# Fitting a minibinder to an HPt domain

A largely helical surface that mixes oily side chains with hydroxyls and charges poses a chemical problem: a binder must cover nonpolar patches without stranding polar groups away from water. Here that surface belonged to an HPt domain-containing protein from Psychrosphaera, and its partner was a 69-residue minibinder.

Target sequence: MKSTKFIDISELEDIFGEMDNSETCETVESLQADFILKLSVLTNCVEQNDISTFKLNAHSLKSNCCYLGATELNQNSYQLELTTSFKDDNFSSNWATFKNTFDSTMSEIQETIEQLK

Starting binder: MLEELIESIEELVKDDPESREAFEEFKEAVERSGGDHREVLRLLLEFSFQVPPFNDDIFELIKKFARSN

Co-folded model of the target and the binder:
């Protein structure tokens, strides 16, 4: 049985106030699109050795996790935000962990969108 | 209030040219919306995507504005 441990969309009501399913779906879709864009930016930063842009976008992703109560992805993004070199011993591990959590979080987001439609 | 929100963002982004550019677009979109409370919140969320250095500050402003209805 699938868990909802990666997101908690009741956070949207806490932040934005009451929303109907259509408004909620639209907001979740906007966040989903930004998460996907941010992953692409982060990946390119690793390829281009652009630490500064990487840290800024990890910070942004960390912040946006709060809208969806995405606590694990939030913590993983925080670890990425602390990156000072892509050659650090633990960056490879942090990056792999982040991507695994990202995939699980995106699956729950997509399931949520399908349920709201 | 909407005026207070706009002033807070202007002060926040004043020294970052890219964020100021995004802020001008945000202001224009808010004007087109007529200041509709729900639409301003949606525009504010979208604005936050464009200003990574200020995401946490925008998050707090969203919470404040949502409660000011």
């Amino acid at each position: 049985m699938k868990s909802t441990k990666f997101i908690d969309i009741s956070e949207l009501e806490d932040i934005f106030g009451e929303m109907d399913n259509s408004e909620t779906c639209e907001t979740v879709e906007s966040l989903q699109a930004d998460f996907i864009l941010k992953l692409s930016v982060l990946t390119n930063c690793v390829e281009q050795n652009d630490i500064s842009t990487f840290k800024l976008n990890a910070h942004s992703l960390k912040s946006n996790c709060c809208y969806l109560g995405a606590t694990e992805l939030n913590q993983n993004s925080y670890q990425l935000e602390l990156t000072t070199s892509f050659k650090d011993d633990n960056f490879s591990s942090n990056w792999a962990t982040f991507k695994n959590t990202f995939d699980s979080t995106m699956s729950e987001i997509q399931e949520t969108i399908e349920q709201l439609k | 209030m909407l005026e207070e929100l706009i002033e807070s963002i202007e002060e926040l982004v004043k020294d970052d040219p890219e964020s100021r550019e995004a802020f001008e677009e945000f202001k224009e979109a808010v004007e087109r919306s007529g200041g509709d409370h729900r639409e301003v919140l949606r525009l504010l969320l979208e604005f936050s995507f464009q200003v990574p250095p200020f995401n946490d500050d925008i998050f707090e402003l969203i919470k404040k504005f949502a409660r000011s209805n």

Every structure and binding outcome here was predicted by computer, and none was measured. Each variant was built on the incumbent, the best design so far, and compared with it. Edited residues are always the binder's, and the residues they touch are the target's.

## Along binder helices 3 and 4

The first variant put glutamine in place of Asn55, which touched target Ser60 and hydrogen-bonded to Asn64, and phenylalanine in place of Ile62, which lay against Phe16 and Tyr67. It was predicted to bind far worse. Both new residues added contacts, but binder Arg38 and Ala66 lost theirs with target Phe16. The extra bulk may have shifted how the binder sat.

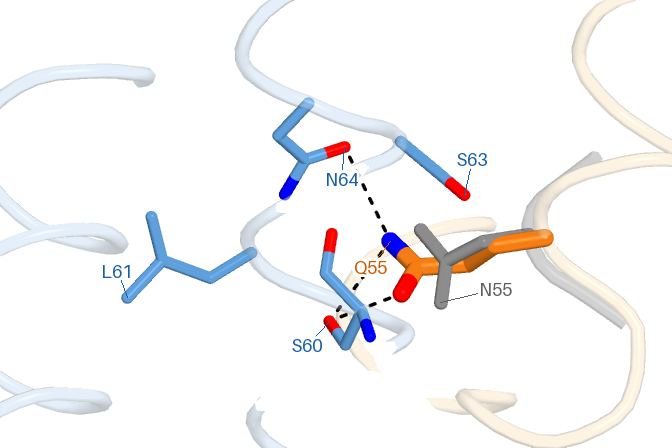
Glutamine (orange) in place of Asn55 (gray), with target Ser60, Ser63 and Asn64 (blue). In every panel, a dashed line is a polar contact in that particular model; the discussion ignores those that don't recur across predictions.

Next came tyrosine in place of Arg42, which grazed target Glu26, and alanine in place of Phe59, which covered Ile15, Cys66 and Tyr67. Predicted affinity was lower. Tyr42 met Glu26 and hydrogen-bonded to Ser30, but Ala59 scarcely reached Tyr67. Uncovering that nonpolar patch probably outweighed any gain.

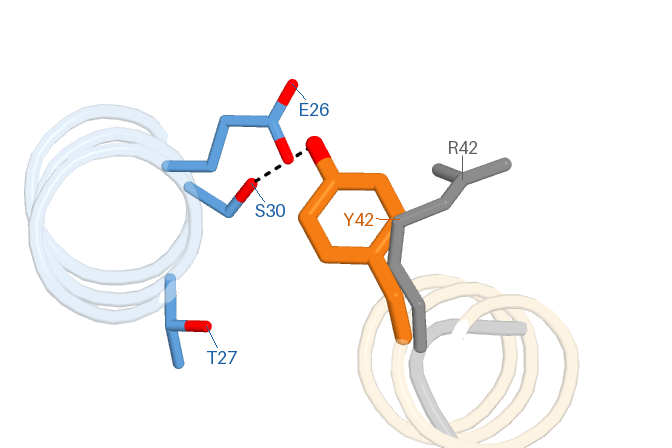
Tyrosine in place of Arg42, with target Glu26, Thr27 and Ser30.

Another variant combined alanine in place of Arg42, near target Glu26; threonine in place of Glu46, hydrogen-bonded to Ser30; alanine in place of Pro52, against Leu56; and glutamate in place of Asp56, hydrogen-bonded to Ser63. Predicted affinity was essentially unchanged, and the incumbent stayed. Both hydrogen bonds disappeared, while Ala52 still touched Leu56. Glu56 met His59 and formed a salt bridge with Lys62, perhaps compensating.

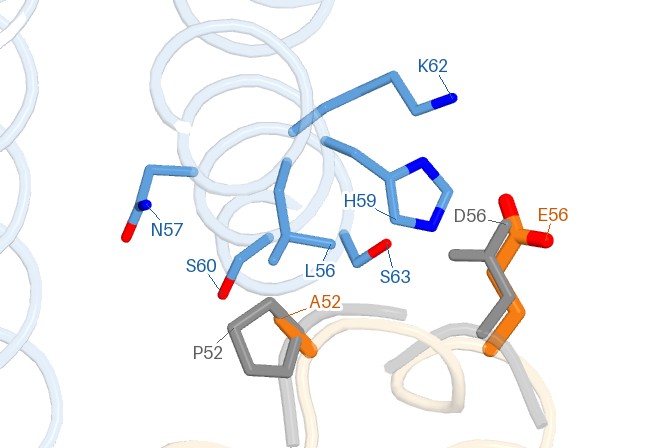
Alanine in place of Pro52 and glutamate in place of Asp56, with target Leu56, His59 and Lys62.

Lysine in place of Arg38, which bonded to the target backbone at Phe16 and Glu18, was tried with tyrosine in place of Arg42, near Glu26; methionine in place of Leu45, against Phe16 and Tyr67; and serine in place of Asn55, the partner of Ser60 and Asn64. This variant was predicted to bind better and became the incumbent. Lys38 kept the Glu18 bond and paired with Glu23, Tyr42 lay across Glu26 and Ser30, and Ser55 gave up the Asn64 bond. Met45 additionally reached Thr27 and Leu31, as suits a long, flexible side chain. Charge pairing and broader packing plausibly helped, though no edit could be credited alone.

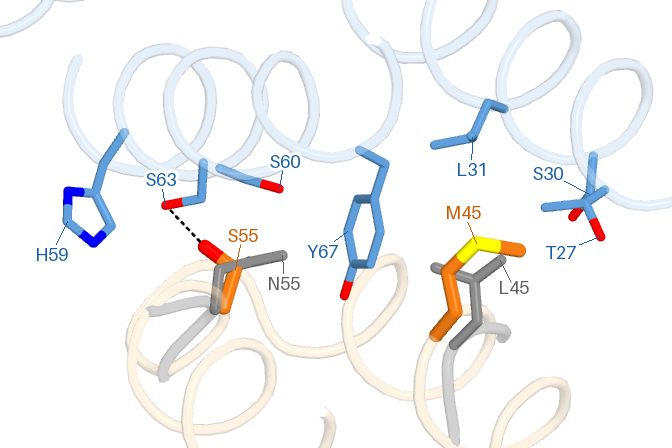
Methionine in place of Leu45 and serine in place of Asn55, with target Thr27, Leu31, Ser60 and Tyr67.

The new incumbent received lysine in place of Glu46, hydrogen-bonded to target Ser30, and asparagine in place of Pro52, resting on Leu56 and Ser60. It was predicted to bind about as well, and neither edit was kept. Lys46 lost the Ser30 bond, but binder Tyr42 supplied one, and Asn52 bonded to Asn57 and Ser60. Such bonds may gain little because they replace bonds to water.

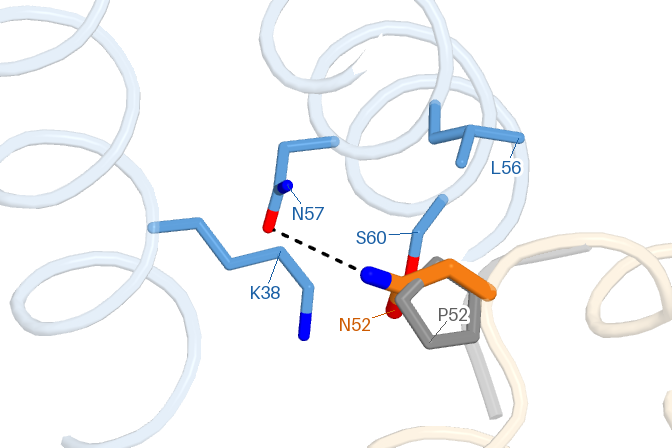
Asparagine in place of Pro52, with target Leu56, Asn57 and Ser60.

## Around target Phe16 and Tyr67

Proline in place of Ala22, which had no lasting target contact, accompanied leucine in place of Ile62, which by then rested on target Tyr67. Predicted affinity was higher, and both edits were carried forward. Pro22 likewise made no lasting contact, Leu62 stayed on Tyr67, and binder Ser55 gained a backbone hydrogen bond with target Ser63. A subtle repositioning was possible, but the contacts did not clearly explain the gain.

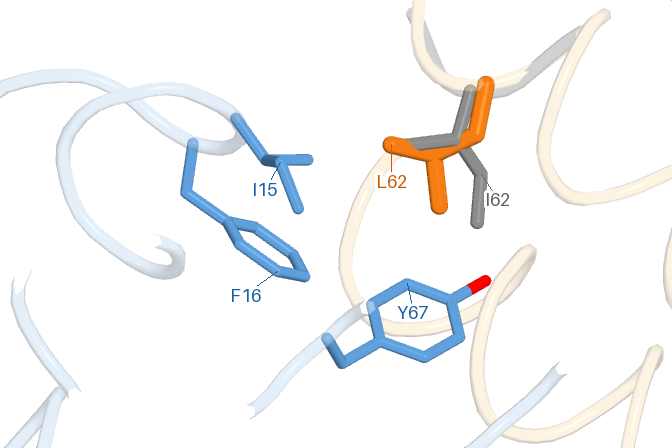
Leucine in place of Ile62, with target Ile15, Phe16 and Tyr67.

The next variant had lysine in place of Leu41, against target Phe16, and valine in place of Leu62, against Tyr67. Predicted affinity held about level, so the incumbent remained. Both contacts survived, and Lys41 bonded to the Ile15 backbone, while binder Ser55 lost its Ser63 bond. Lysine's hydrocarbon stem apparently could stand in for leucine.

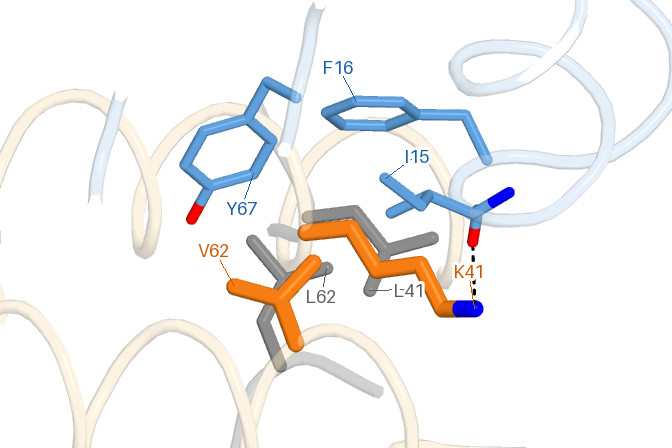
Valine in place of Leu62 and lysine in place of Leu41, with target Ile15, Phe16 and Tyr67.

Phenylalanine in place of Met45, which spanned target Phe16, Thr27, Leu31 and Tyr67, was paired with isoleucine in place of Phe59, on Ile15, Cys66 and Tyr67. The variant was predicted to bind much more weakly. Phe45 added Ser30, but Ile59 left Ile15 and Cys66 for Ser63. Binder Lys38 and Glu46 lost hydrogen bonds while others formed. A rigid ring at 45 and a shorter reach at 59 may both have spoiled the fit.

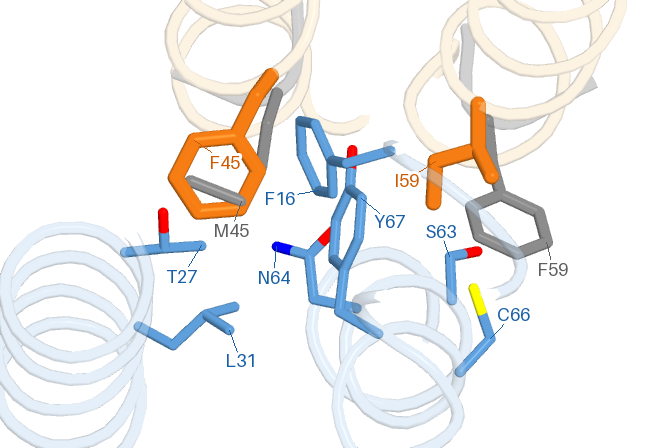
Phenylalanine in place of Met45 and isoleucine in place of Phe59, with target Phe16, Leu31, Cys66 and Tyr67.

## Binder helix 3 and the loop beyond it

Arginine in place of binder Lys38, which held target Glu18 and Glu23, came with tyrosine in place of Pro52, on Leu56 and Ser60. Predicted affinity was far lower. Arg38 kept both partners, and Tyr52 additionally reached Asn57 and the target's own Lys38. However, binder Ser55 lost its Ser63 bond and Asp56 its packing against His59, suggesting that the enlarged loop residue disturbed helix 4.

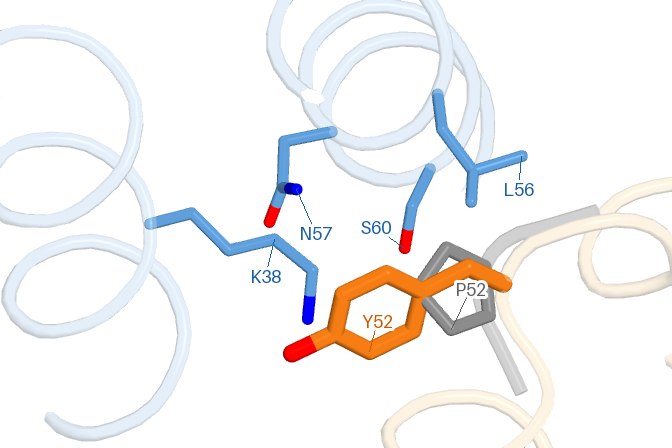
Tyrosine in place of Pro52, with target Lys38, Leu56, Asn57 and Ser60.

Arginine in place of binder Lys38 was tried again, now with isoleucine in place of Leu41, on target Phe16; glutamate in place of Tyr42, on Glu26 and Ser30; and valine in place of Ala66, which brushed Ile15. This combination was predicted to bind far worse. Positions 38 and 41 kept their partners and Val66 settled against Ile15, but Glu42 traded the ring's packing for a hydrogen bond to Thr27. Lost packing and an added negative charge near target Glu23 and Glu26 were plausible causes.

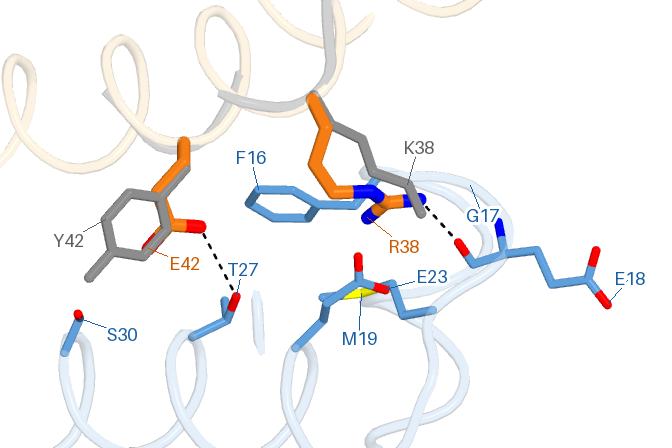
Arginine in place of binder Lys38 and glutamate in place of Tyr42, with target Glu18, Glu23 and Thr27.

Glutamate in place of binder Lys38, the partner of target Glu18 and Glu23, was combined with glutamine in place of Phe49, which covered Ser30, Leu31, Asp34 and Asn64. Predicted affinity was much lower. Glu38 faced the like charge of Glu23, and Gln49 bonded to Ser30 but lost Leu31 and Asn64. Repulsion and poorer packing probably both contributed.

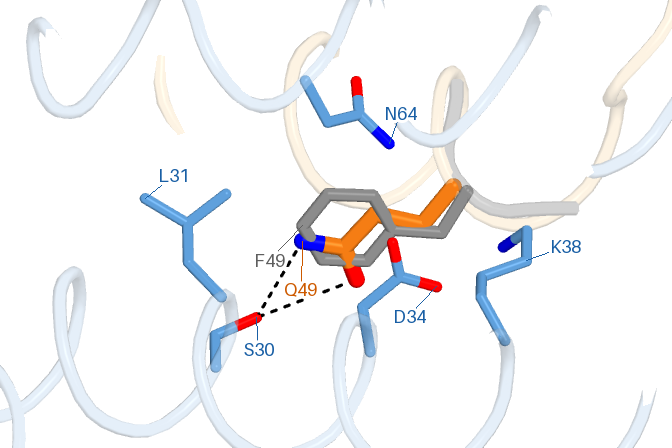
Glutamine in place of Phe49, with target Ser30, Leu31, Asp34 and Asn64.

## Beside target His59 and Ser60

One variant put proline in place of Ser48, which skimmed target Ser60, Asn64 and Tyr67; threonine in place of Ser55, bonded to Ser60 and Ser63; glutamate in place of Asp56, bonded to His59 and Ser63; and tyrosine in place of Phe59, on Ile15, Cys66 and Tyr67. It was predicted to bind more weakly. Thr55 and Tyr59 retained their neighbours and Glu56 paired with Lys62, but binder Tyr42 switched partners and Phe49 lost Asn64. Proline, which lacks a backbone hydrogen-bond donor, may have distorted helix 3.

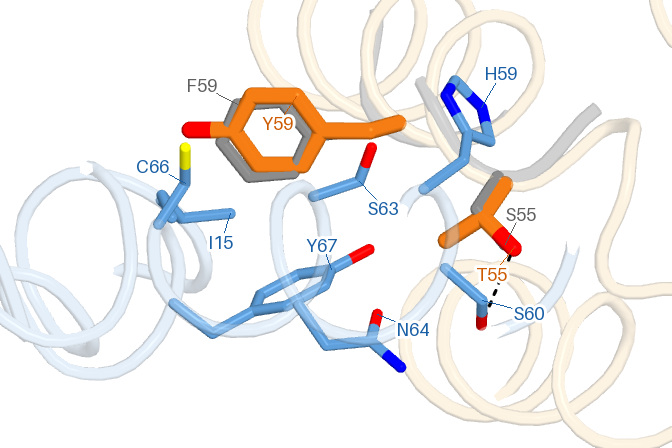
Threonine in place of Ser55 and tyrosine in place of Phe59, with target Ser60, Ser63, Cys66 and Tyr67.

Glycine in place of Pro52 and aspartate in place of Pro53 changed two residues lying on target Leu56. With them came glutamate in place of Asp56, bonded to His59 and Ser63, and isoleucine in place of Leu62, on Tyr67. The result was predicted to bind far worse. Asp53 and Ile62 kept their contacts, but Gly52 only grazed the target, Glu56 made neither hydrogen bond, and binder Ser55 lost its Ser60 bond. Removing both prolines likely loosened the loop.

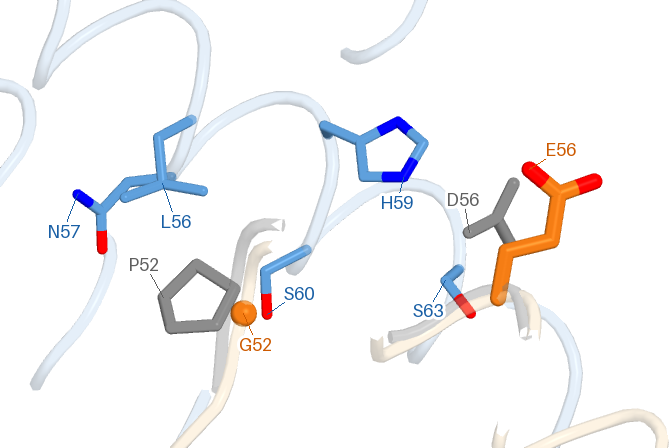
Glycine in place of Pro52 and glutamate in place of Asp56, with target Leu56, His59 and Ser60.

## Across target Leu31, Asn64 and Tyr67

Helix 3 then received asparagine in place of binder Lys38, paired with target Glu23; glutamine in place of Met45 and leucine in place of Phe49, both against Leu31 and nearby residues; and tyrosine in place of Ser48, near Asn64. Predicted affinity was far lower. No reliable bound arrangement emerged, so contacts could not explain the loss.

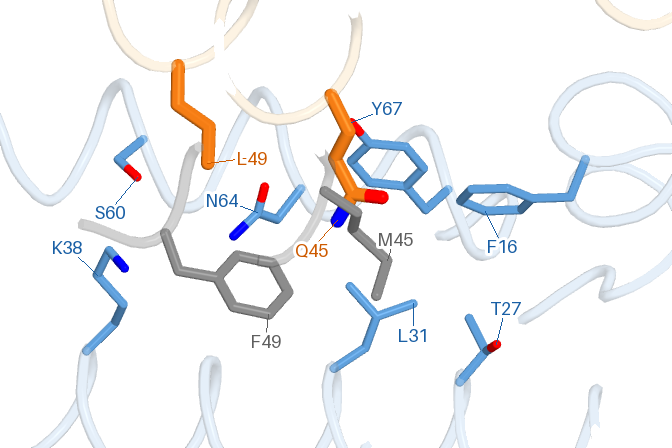
Glutamine in place of Met45 and leucine in place of Phe49, with target Phe16, Leu31, Asn64 and Tyr67.

Isoleucine in place of Glu46, hydrogen-bonded to target Ser30, was joined by proline in place of Phe59, on Ile15, Cys66 and Tyr67. This variant was predicted to bind much worse. Ile46 only brushed Ser30, and Pro59 hardly reached Tyr67. Proline probably both uncovered the patch and strained helix 4.

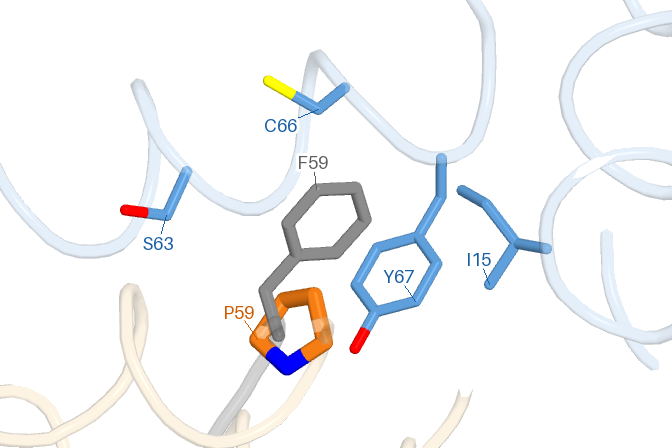
Proline in place of Phe59, with target Ile15, Cys66 and Tyr67.

Serine in place of Glu46, bonded to target Ser30, was tested with leucine in place of Phe49, on Ser30, Leu31, Asp34 and Asn64; tyrosine in place of Phe59, on Ile15, Cys66 and Tyr67; and phenylalanine in place of Leu62, on Tyr67. The variant was predicted to bind far more weakly. Ser46 and Leu49 lost Ser30. Phe62 reached Ile15 and Phe16, while Tyr59 lost the former and binder Met45 the latter, so the larger ring may have displaced its neighbours.

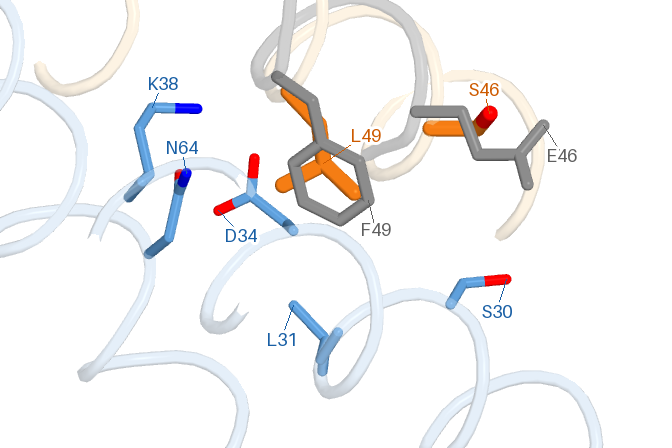
Leucine in place of Phe49 and serine in place of Glu46, with target Ser30, Leu31, Asp34 and Asn64.

## The whole interface

The best design carried Pro22, Lys38, Tyr42, Met45, Ser55 and Leu62, and was predicted to bind far more tightly than the starting binder.

Its sequence: MLEELIESIEELVKDDPESREPFEEFKEAVERSGGDHKEVLYLLMEFSFQVPPFSDDIFELLKKFARSN

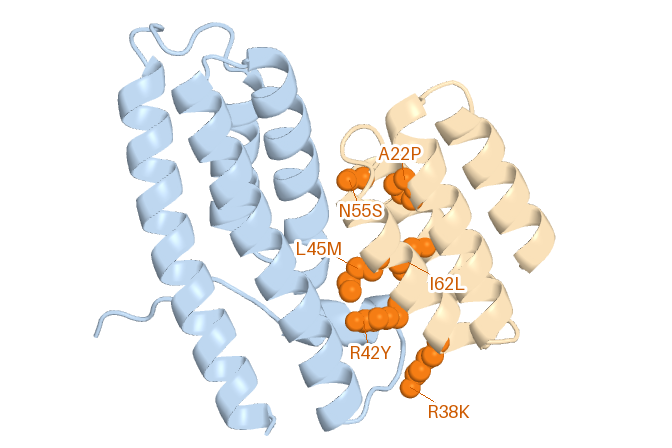
The final complex, with the target pale blue, the binder pale orange and side chains that differ from the start as orange spheres.

Because edits always came in groups, preferences at single positions remained inferences. The predictions favored a nonpolar centre on the binder: flexible Met45 among target Phe16, Thr27, Leu31 and Tyr67, aromatic Phe49 over Leu31 and Asn64, aromatic Phe59 over Ile15, Cys66 and Tyr67, and a modest aliphatic residue at 62. Around it they favored lysine at binder position 38 facing target Glu23, tyrosine at 42 over Glu26 and Ser30, a small polar residue at 55 beside Ser60, and a loop that kept some proline against Leu56.

Binder positions 41, 46, 52 and 56 tolerated some substitutions. The predictions disfavored variants that replaced Phe49 or Phe59, put acids at 38 or 42, added aromatic bulk at 45, 52 or 62, introduced proline into the contacting helices, or removed both loop prolines.